# A nanobody against a Maricaulis DUF3108 protein

The starting design was a nanobody (VHH) that sat against strands and neighbouring loops of a DUF3108 domain-containing protein from Maricaulis sp., using all three CDRs and part of its framework. All structures and binding effects described here were computed, and none was measured in an experiment.

Target sequence: MFSSLLSACAAFIWFSSAHAQEVDYLDRIDRERLASGEIHLGLFLNGQRDGSFHLGWQLDGDDIHAFDRSMLASQEIYETMDVRLAANDLSPRSADIRFHAGLDIFEFDVDFEPNSVSNTITTTRPRGEDSTQTLSAPLPDGTLARVTAFILPAIMHLEVGESMRFDWYALLSHGVAQITLSAVERVEIETPAGPFTTTRIELRGGAPENDIFVDTESGDIVRIDVLGQDMSFLKLADD

Starting nanobody: DVQLVESGGGLVQPGGSLRLSCAASESLSRLNLLAWYRQGPGEQRELVAVINLNIFTDYADSVKGRFTISRDNAKNMVYLLMSNLRPEDTAVYYCNRYGGEPWGQGTQVTVSS

A model of the two together, with the target as the first chain:
């Protein structure tokens, strides 16, 4: 009787963490790696080099300043991102994103409050009307910026079987996505920079979804896959 | 200047499905971010789904898992497949470039028993 009730309660308790052991990212941050770092990968579309992904971050007083520059050349996509995060918990303070899609330019001026977001979107078109729109929405406590989901694997030491959950603000849809990062296997991969033994981390819930490969020796991200596409970011050999 | 014309709206039962179409006057391969928006009675227009040239998609929270945006560049068409429709999906639906101005007439979708 008591054993059966404990098994049911244990199953319920273990069900809340059944897929992987859930960890709190605040307890797992390597503060030395958070103080500065970068991810610099070549973008391959359909097996051919077609652009790049460069995300850097550095401590600046009480903030982390994260900056991103990425390009998908054949699709005429170019993005720059400048994000400020609170250094203590990585909560977002602001984001300034410039996104070129063909001849259209989108500028997103995002201001975060503790439980809300304001996003001013400016669209510039050479053969159309320019526009400006401001959108506001409530945010759940602890909502992160999307860029933080790519910084976290580089500043934590997730072991296979561990996972974490958080919400992020989805820029284009002006909504909130529930995100899971899960370290699911150790895998050997090939990149232009050579072979790596990696931990494969599944990023799920957002759009697009990704697999992120962290080198077990350096802790650096050496590969990011975009699910549903023949599109990958790979660590490049030196010039 | 590209014209985008919506069609395929109508009256549908709760739980039903409907596919909206958006016809472009010029090649879709020259347009990158395309989107569906909707405006319900007394509401502001809201984004429903967005798609880029290389099949990246994103959706409003209220429609995730039920709606699918797609594009067929050979036919100059954008589609919105709506499944498991609910009364709160009742709105005029608009197809446009992301961030769009100006707006077309849209197509009315009404979900009621």
């Amino acid at each position: 009787m008591f054993s059966s009730l404990l098994s049911a309660c244990a199953a319920f308790i273990w069900f809340s963490s059944a897929h992987a052991q859930e960890v709190d990212y605040l307890d797992r941050i390597d503060r030395e790696r958070l103080a500065s770092g970068e991810i610099h990968l070549g973008l391959f579309l359909n097996g051919q080099r077609d652009g790049s992904f460069h995300l850097g971050w550095q401590l600046d007083g009480d903030d982390i300043h994260a900056f991103d520059r990425s390009m998908l050349a054949s699709q005429e996509i170019y993005e720059t991102m400048d994000v400020r995060l609170a250094a203590n918990d990585l909560s977002p303070r602001s984001a300034d994103i410039r996104f070129h899609a063909g001849l259209d330019i989108f500028e997103f001026d995002v201001d975060f409050e503790p439980n809300s977001v304001s996003n001013t979107i400016t669209t510039t078109r050479p053969r159309g009307e320019d526009s400006t729109q401001t959108l506001s929405a409530p945010l759940p406590d602890g909502t992160l910026a999307r860029v933080t989901a790519f910084i976290l694997p580089a500043i934590m030491h997730l072991e296979v079987g561990e996972s974490m959950r958080f919400d992020w603000y989805a820029l284009l849809s002006h909504g909130v996505a529930q995100i899971t990062l899960s370290a699911v296997e150790r895998v050997e991969i090939e990149t232009p920079a050579g072979p790596f033994t990696t931990t494969r981390i599944e990023l799920r819930g957002g759009a697009p979804e990704n697999d992120i490969f962290v080198d077990t020796e350096s802790g650096d991200i050496v590969r990011i896959d975009v699910l549903g596409q023949d599109m990958s970011f790979l660590k490049l050999a030196d010039d | 200047d590209v014209q985008l014309v919506e069609s395929g709206g109508g009256l549908v039962q709760p739980g039903g499905s409907l596919r909206l179409s958006c016809a472009a006057s010029e090649s879709l391969s020259r347009l990158n971010l395309l989107a569906w928006y909707r405006q319900g009675p007394g509401e502001q227009r809201e984004l429903v789904a967005v798609i880029n040239l290389n099949i990246f998609t994103d959706y409003a929270d209220s429609v995730k898992g039920r709606f699918t945006i797609s594009r067929d560049n050979a036919k100059n068409m954008v589609y919105l497949l709506m499944s498991n429709l609910r009364p709160e999906d009742t709105a005029v639906y608009y197809c446009n470039r992301y961030g769009g101005e100006p707006w077309g007439q849209g197509t009315q979708v009404t979900v009621s028993s």

Residues are numbered sequentially along each chain, without an antibody numbering scheme.

In CDR1, Asn32 hydrogen-bonded to the backbone of target Gln75, and Leu33 rested on target Phe99, Ala101 and Phe106. In CDR2, Val50 and Phe56 lay against target Leu172, while Asp58 hydrogen-bonded to the adjacent Ser173. In CDR3, Arg97 formed a salt bridge with target Asp104, and Tyr98 sat among target Phe106, Phe108 and Leu172. Each mutant was made from the best design so far and compared with it.

## CDR2 and the surface around target Leu172

The first mutant combined V50L and D58K in CDR2 and was predicted to diminish binding sharply. The original Val50 had touched target Leu172, and Asp58 had hydrogen-bonded to target Ser173 while resting against Ala207. The mutant could not be placed reliably on the target, so its contacts were unknown. A lysine side chain cannot accept hydrogen bonds as aspartate does, and leucine needs more room than valine, so either change could have been responsible. Neither was kept.

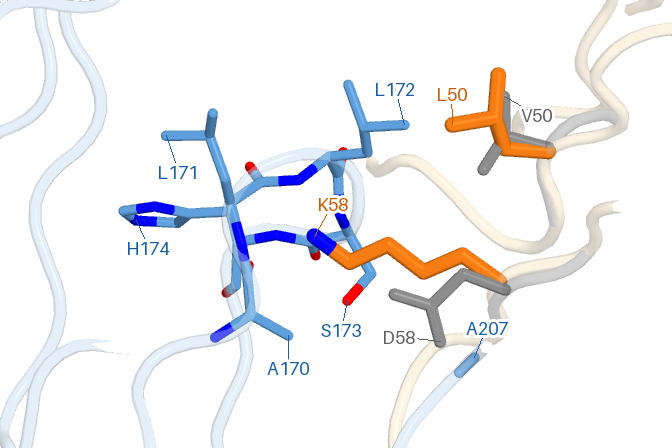
D58K and V50L laid onto the earlier pose near target Leu172, Ser173 and Ala207, with old side chains in gray, new ones in orange and target residues in blue. These views use one predicted model apiece and draw its polar contacts as dashes; the text goes by what most predictions agree on, which may be fewer bonds.

Pairing F56T in CDR2 with R97Y in CDR3 diminished predicted binding. Thr56 still touched target Pro208 and found a hydrogen bond to Gln229, but it lacked the phenylalanine's contact with Leu172. Tyr97 stayed against target Arg125, removing a close approach of two positive charges at the price of the salt bridge to Asp104. Binder Asn32 and Asp61 also lost their hydrogen bonds to the target backbone. The losses apparently outweighed the gains, and the starting design was retained.

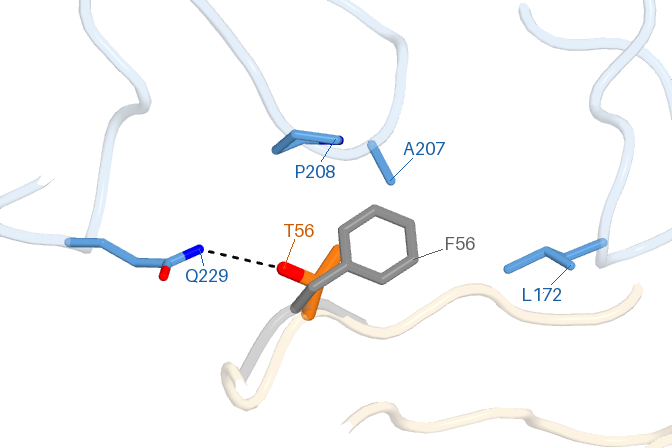
F56T with target Leu172, Ala207, Pro208 and Gln229.

N52F and D58E, both in CDR2, were together predicted to boost binding. Asn52 had only grazed target Ile77, whereas Phe52 lay against both Ile77 and Phe99, a hydrophobic pair well suited to an aromatic ring. Glu58 gave up the aspartate's contact with target Ala207, settled against Ala170, Leu172 and Ser173, and hydrogen-bonded to the backbone of the last two. Its extra methylene probably brought the carboxylate within reach of that loop's amide groups. The two contributions could not be separated, and both changes were carried forward.

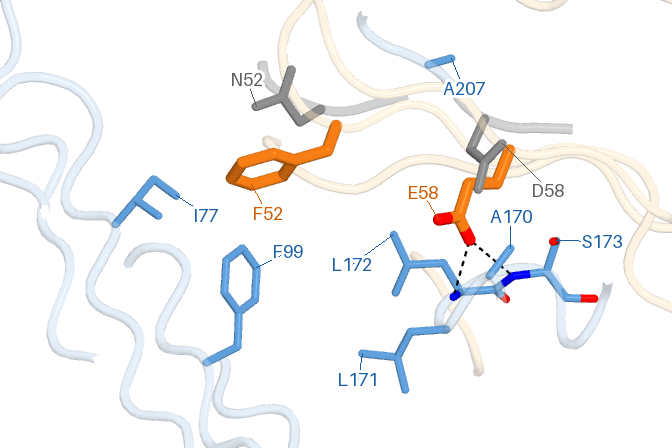
N52F and D58E with target Ile77, Phe99, Ala170, Leu172 and Ser173.

## CDR3 and the end of CDR2

On its own, Y98S in CDR3 caused a large drop in predicted binding. Tyr98 had lain against target Phe106, Phe108 and Leu172, with its hydroxyl bonded to the Leu172 backbone and its own backbone bonded to Arg125. Ser98 made only a backbone hydrogen bond to target Gln133. The nanobody shifted, drawing its Asn32 and Phe52 away from target Ile77. This suggested that the tyrosine helped set the orientation of the whole binder, and it stayed in the design.

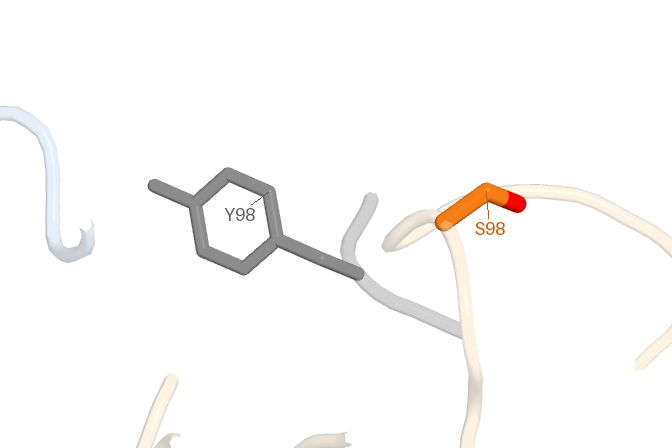
Y98S, with the earlier binder laid onto the mutant's pose.

Y59Q, at the end of CDR2, left predicted binding essentially unchanged. Tyr59 had hydrogen-bonded to target Ser173 through its backbone, while Gln59 made only slight contact there. Neither that bond nor the aromatic ring seemed to count for much. The change was not adopted.

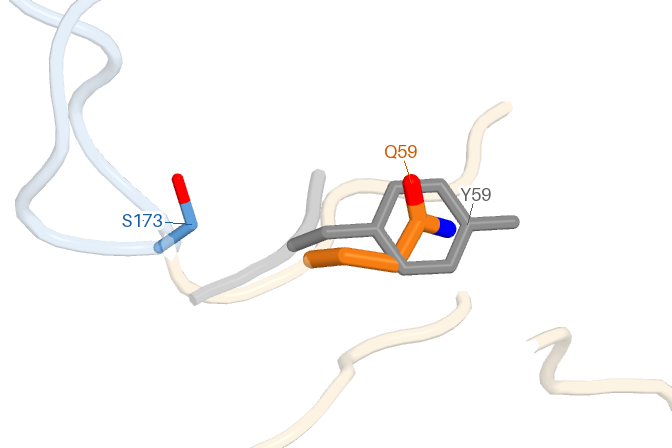
Y59Q beside target Ser173.

A mutant carrying I55H and E58F in CDR2 was predicted to diminish binding greatly. Ile55 had rested on target Gln229 and Met231, and Glu58 had bonded to the backbone of target Leu172 and Ser173. No dependable pose emerged for the mutant. A phenyl ring cannot replace the carboxylate's hydrogen bonds, and the more polar histidine may have suited the methionine less well, but the blame could not be divided. Both changes were dropped.

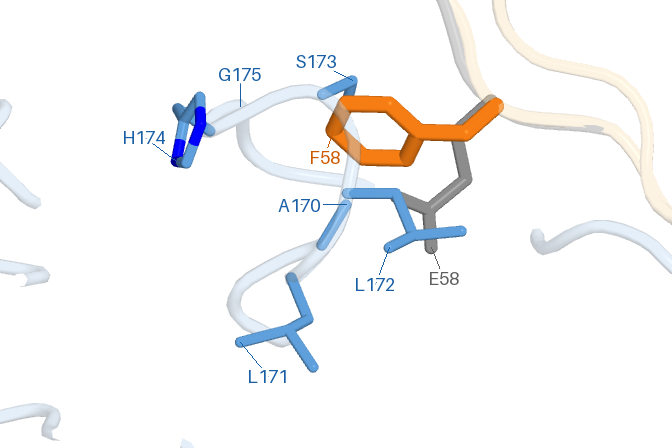
E58F laid onto the earlier pose beside target residues Ala170 to Gly175.

The single CDR3 change G99N was predicted to boost binding. Gly99 had offered just a backbone hydrogen bond to target Ser131. The asparagine side chain lay against target Thr123 and hydrogen-bonded to both Thr123 and Gln133, while its backbone bonded to Arg125. An amide can both donate and accept hydrogen bonds, which probably suited these polar strand residues. Asn99 became part of the best design so far.

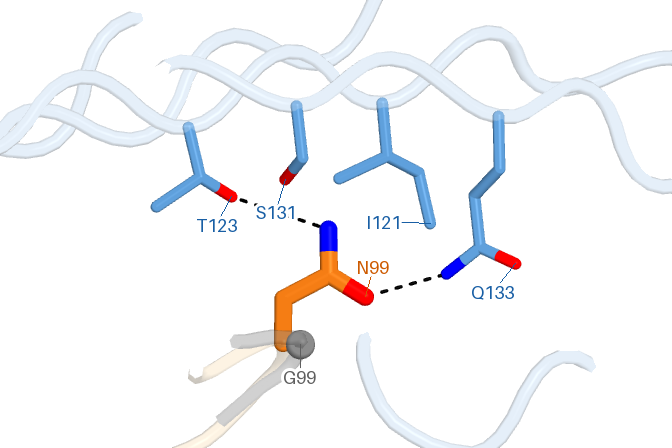
G99N with target Ile121, Thr123, Ser131 and Gln133.

With E58W in CDR2 and Y98N in CDR3, predicted binding fell steeply. Both original side chains had touched target Leu172 and hydrogen-bonded to its backbone, and Tyr98 had also covered target Phe106 and Phe108. The mutant's position was too uncertain to read contacts from. Tryptophan lacks the carboxylate and asparagine lacks the ring, so two holds on the same loop may have been lost at once. The mutant was set aside.

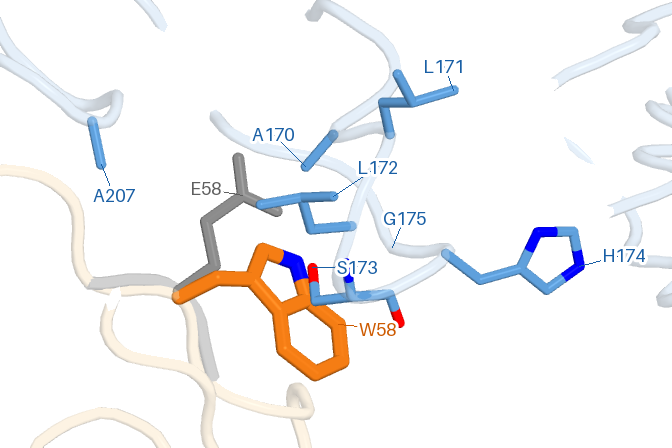
E58W laid onto the earlier pose near target Ala170, Leu172, Ser173 and Ala207.

Y59N in CDR2 together with R97S in CDR3 was predicted to diminish binding. Binder position 59 only brushed target Ser173 before and after. Ser97 made a backbone hydrogen bond to target Arg125, but lost the arginine's packing against that residue and its salt bridge to Asp104. Binder Phe56 also came away from target Leu172 and Ala207. Since position 59 had already tolerated glutamine, R97S was the likelier cause, although it was not tested alone. Neither change was carried forward.

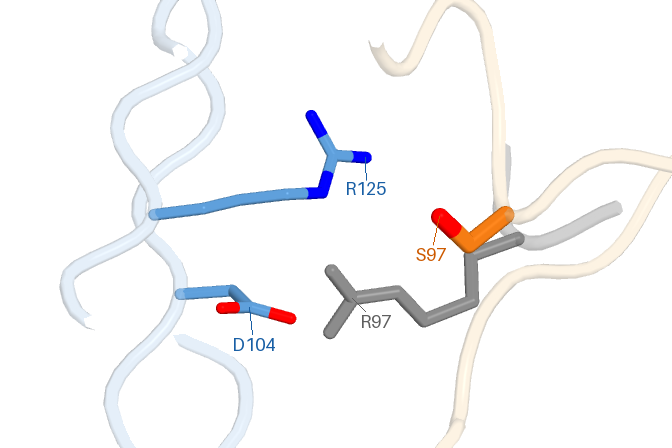
R97S with target Asp104 and Arg125.

## CDR1, CDR2 and the patch around target Ile77

F52L in CDR2 made no appreciable difference to predicted binding. Leu52 kept the contact with target Phe99 but no longer reached Ile77, and binder Ile55 gained a contact with target Gln229. A somewhat smaller hydrophobic side chain therefore seemed adequate here. The best design so far kept Phe52.

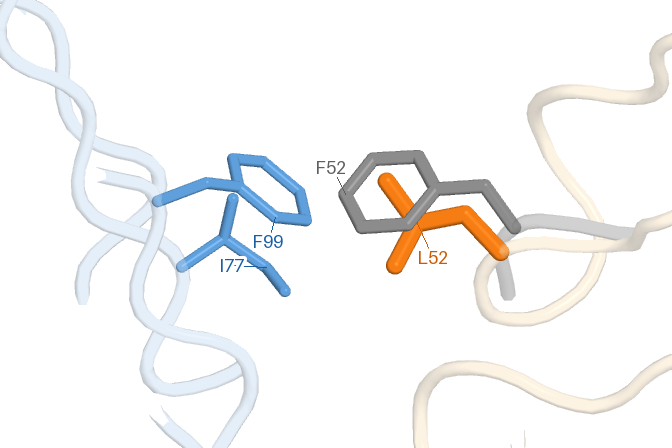
F52L with target Ile77 and Phe99.

The combination of N32S in CDR1 and T57A in CDR2 was predicted to boost binding. Asn32 had lain against target Ile77 and Ala101, whereas Ser32 only skimmed those residues and Gln75. Binder position 57 hardly reached target Ala207 as either threonine or alanine. Binder Ile55 gained contact with target Gln229, but it had done so in the previous mutant without a net benefit. The contacts did not explain this improvement. Both changes were kept.

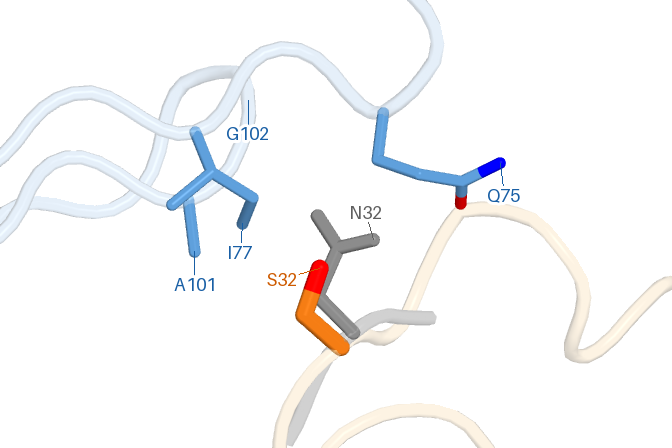
N32S with target Gln75, Ile77, Ala101 and Gly102.

F52P in CDR2 diminished predicted binding severely. Pro52 reached neither target Ile77 nor Phe99 and made only a glancing contact with Leu172. The effect spread along CDR2, as Ile55 left target Gln229 and Met231, and Phe56 left target Leu172. Proline restricts the backbone and has no amide hydrogen, so it may have distorted the loop as well as uncovering the hydrophobic patch. Phe52 was retained.

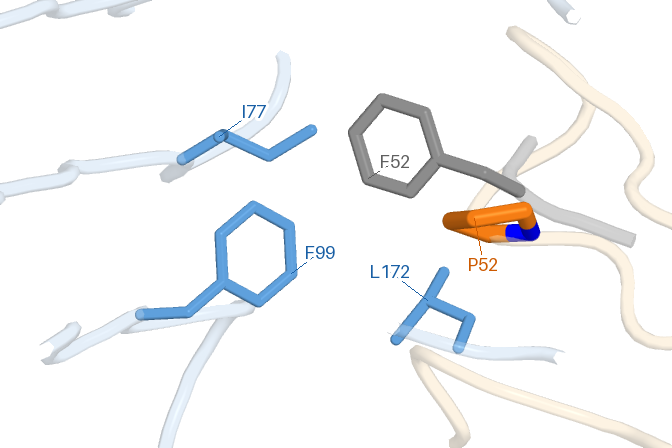
F52P with target Ile77, Phe99 and Leu172.

Predicted binding held about level with S32Y in CDR1. Where serine had scarcely met the target, tyrosine lay against Gln75, Ile77, Ala101 and Gly102 and hydrogen-bonded to the Gln75 backbone. The added contacts brought no clear gain, for reasons the structure did not reveal. The best design so far kept Ser32.

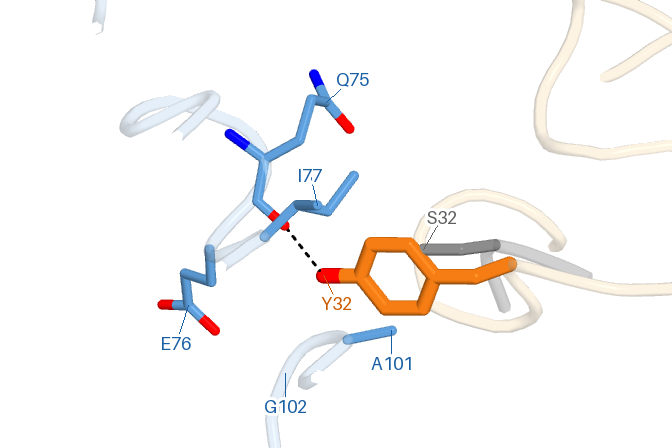
S32Y with target Gln75, Glu76, Ile77, Ala101 and Gly102.

S32D in CDR1 with Y98W in CDR3 was predicted to diminish binding markedly. The nanobody moved to a different pose, in which Asp32 formed a salt bridge with target Arg125. Trp98 lay on target Ile121 and Leu135, having left the tyrosine's site among Phe106, Phe108 and Leu172. Binder Leu33 and Phe52 lost contact with target Phe99 and Ile77, respectively. The larger ring may have fitted the old site poorly, or the new charge may have drawn CDR1 toward the arginine. Neither change was kept.

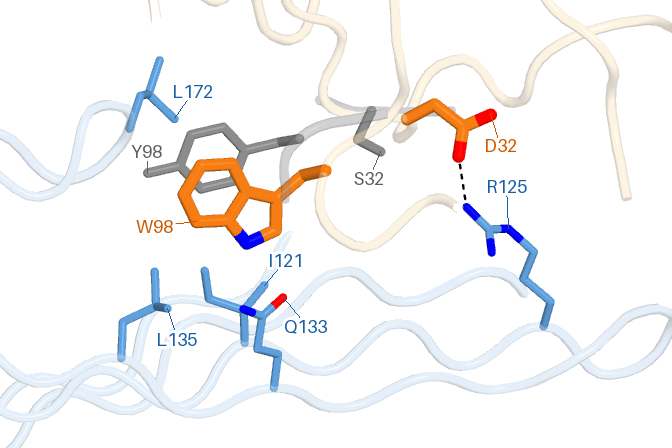
Y98W and S32D near target Ile121, Arg125, Leu135 and Leu172, with the earlier binder laid onto the mutant's pose.

## The whole interface

The best design overall carried N32S, N52F, T57A, D58E and G99N. Together these changes were predicted to boost binding greatly over the starting design, and the interface was modelled with confidence.

Final nanobody: DVQLVESGGGLVQPGGSLRLSCAASESLSRLSLLAWYRQGPGEQRELVAVIFLNIFAEYADSVKGRFTISRDNAKNMVYLLMSNLRPEDTAVYYCNRYNGEPWGQGTQVTVSS

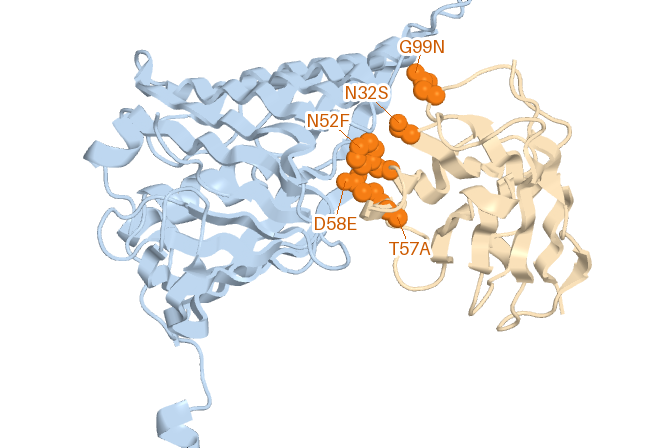
The final complex, with the target in pale blue, the binder in pale orange and side chains that differ from the start as orange spheres.

The predictions favored a binder that combined hydrophobic cover with hydrogen bonds to the target loop at Leu172 and Ser173. Tyrosine at binder position 98 supplied both, placing its ring against target Phe106 and Phe108 and its hydroxyl against the loop backbone. Binder Glu58 bonded to the same loop, with Val50 and Phe56 enclosing target Leu172. Binder position 52 called for a sizeable hydrophobic side chain against target Phe99, either phenylalanine or leucine. In CDR3, the predictions preferred asparagine to glycine at position 99, facing target Thr123, Ser131 and Gln133. They also appeared to favor binder Arg97, which paired with an acidic target residue (Glu129 in the final design) despite lying near target Arg125.

The clearest things to avoid, by these predictions, were serine at binder position 98 and proline at 52. Mutants with lysine or an aromatic residue at 58, asparagine or tryptophan at 98, or a replacement for Arg97 also fared worse, though each carried a second change. The binder was more forgiving at position 59, where tyrosine and glutamine performed alike, and at 32, where serine did about as well as tyrosine with far less contact.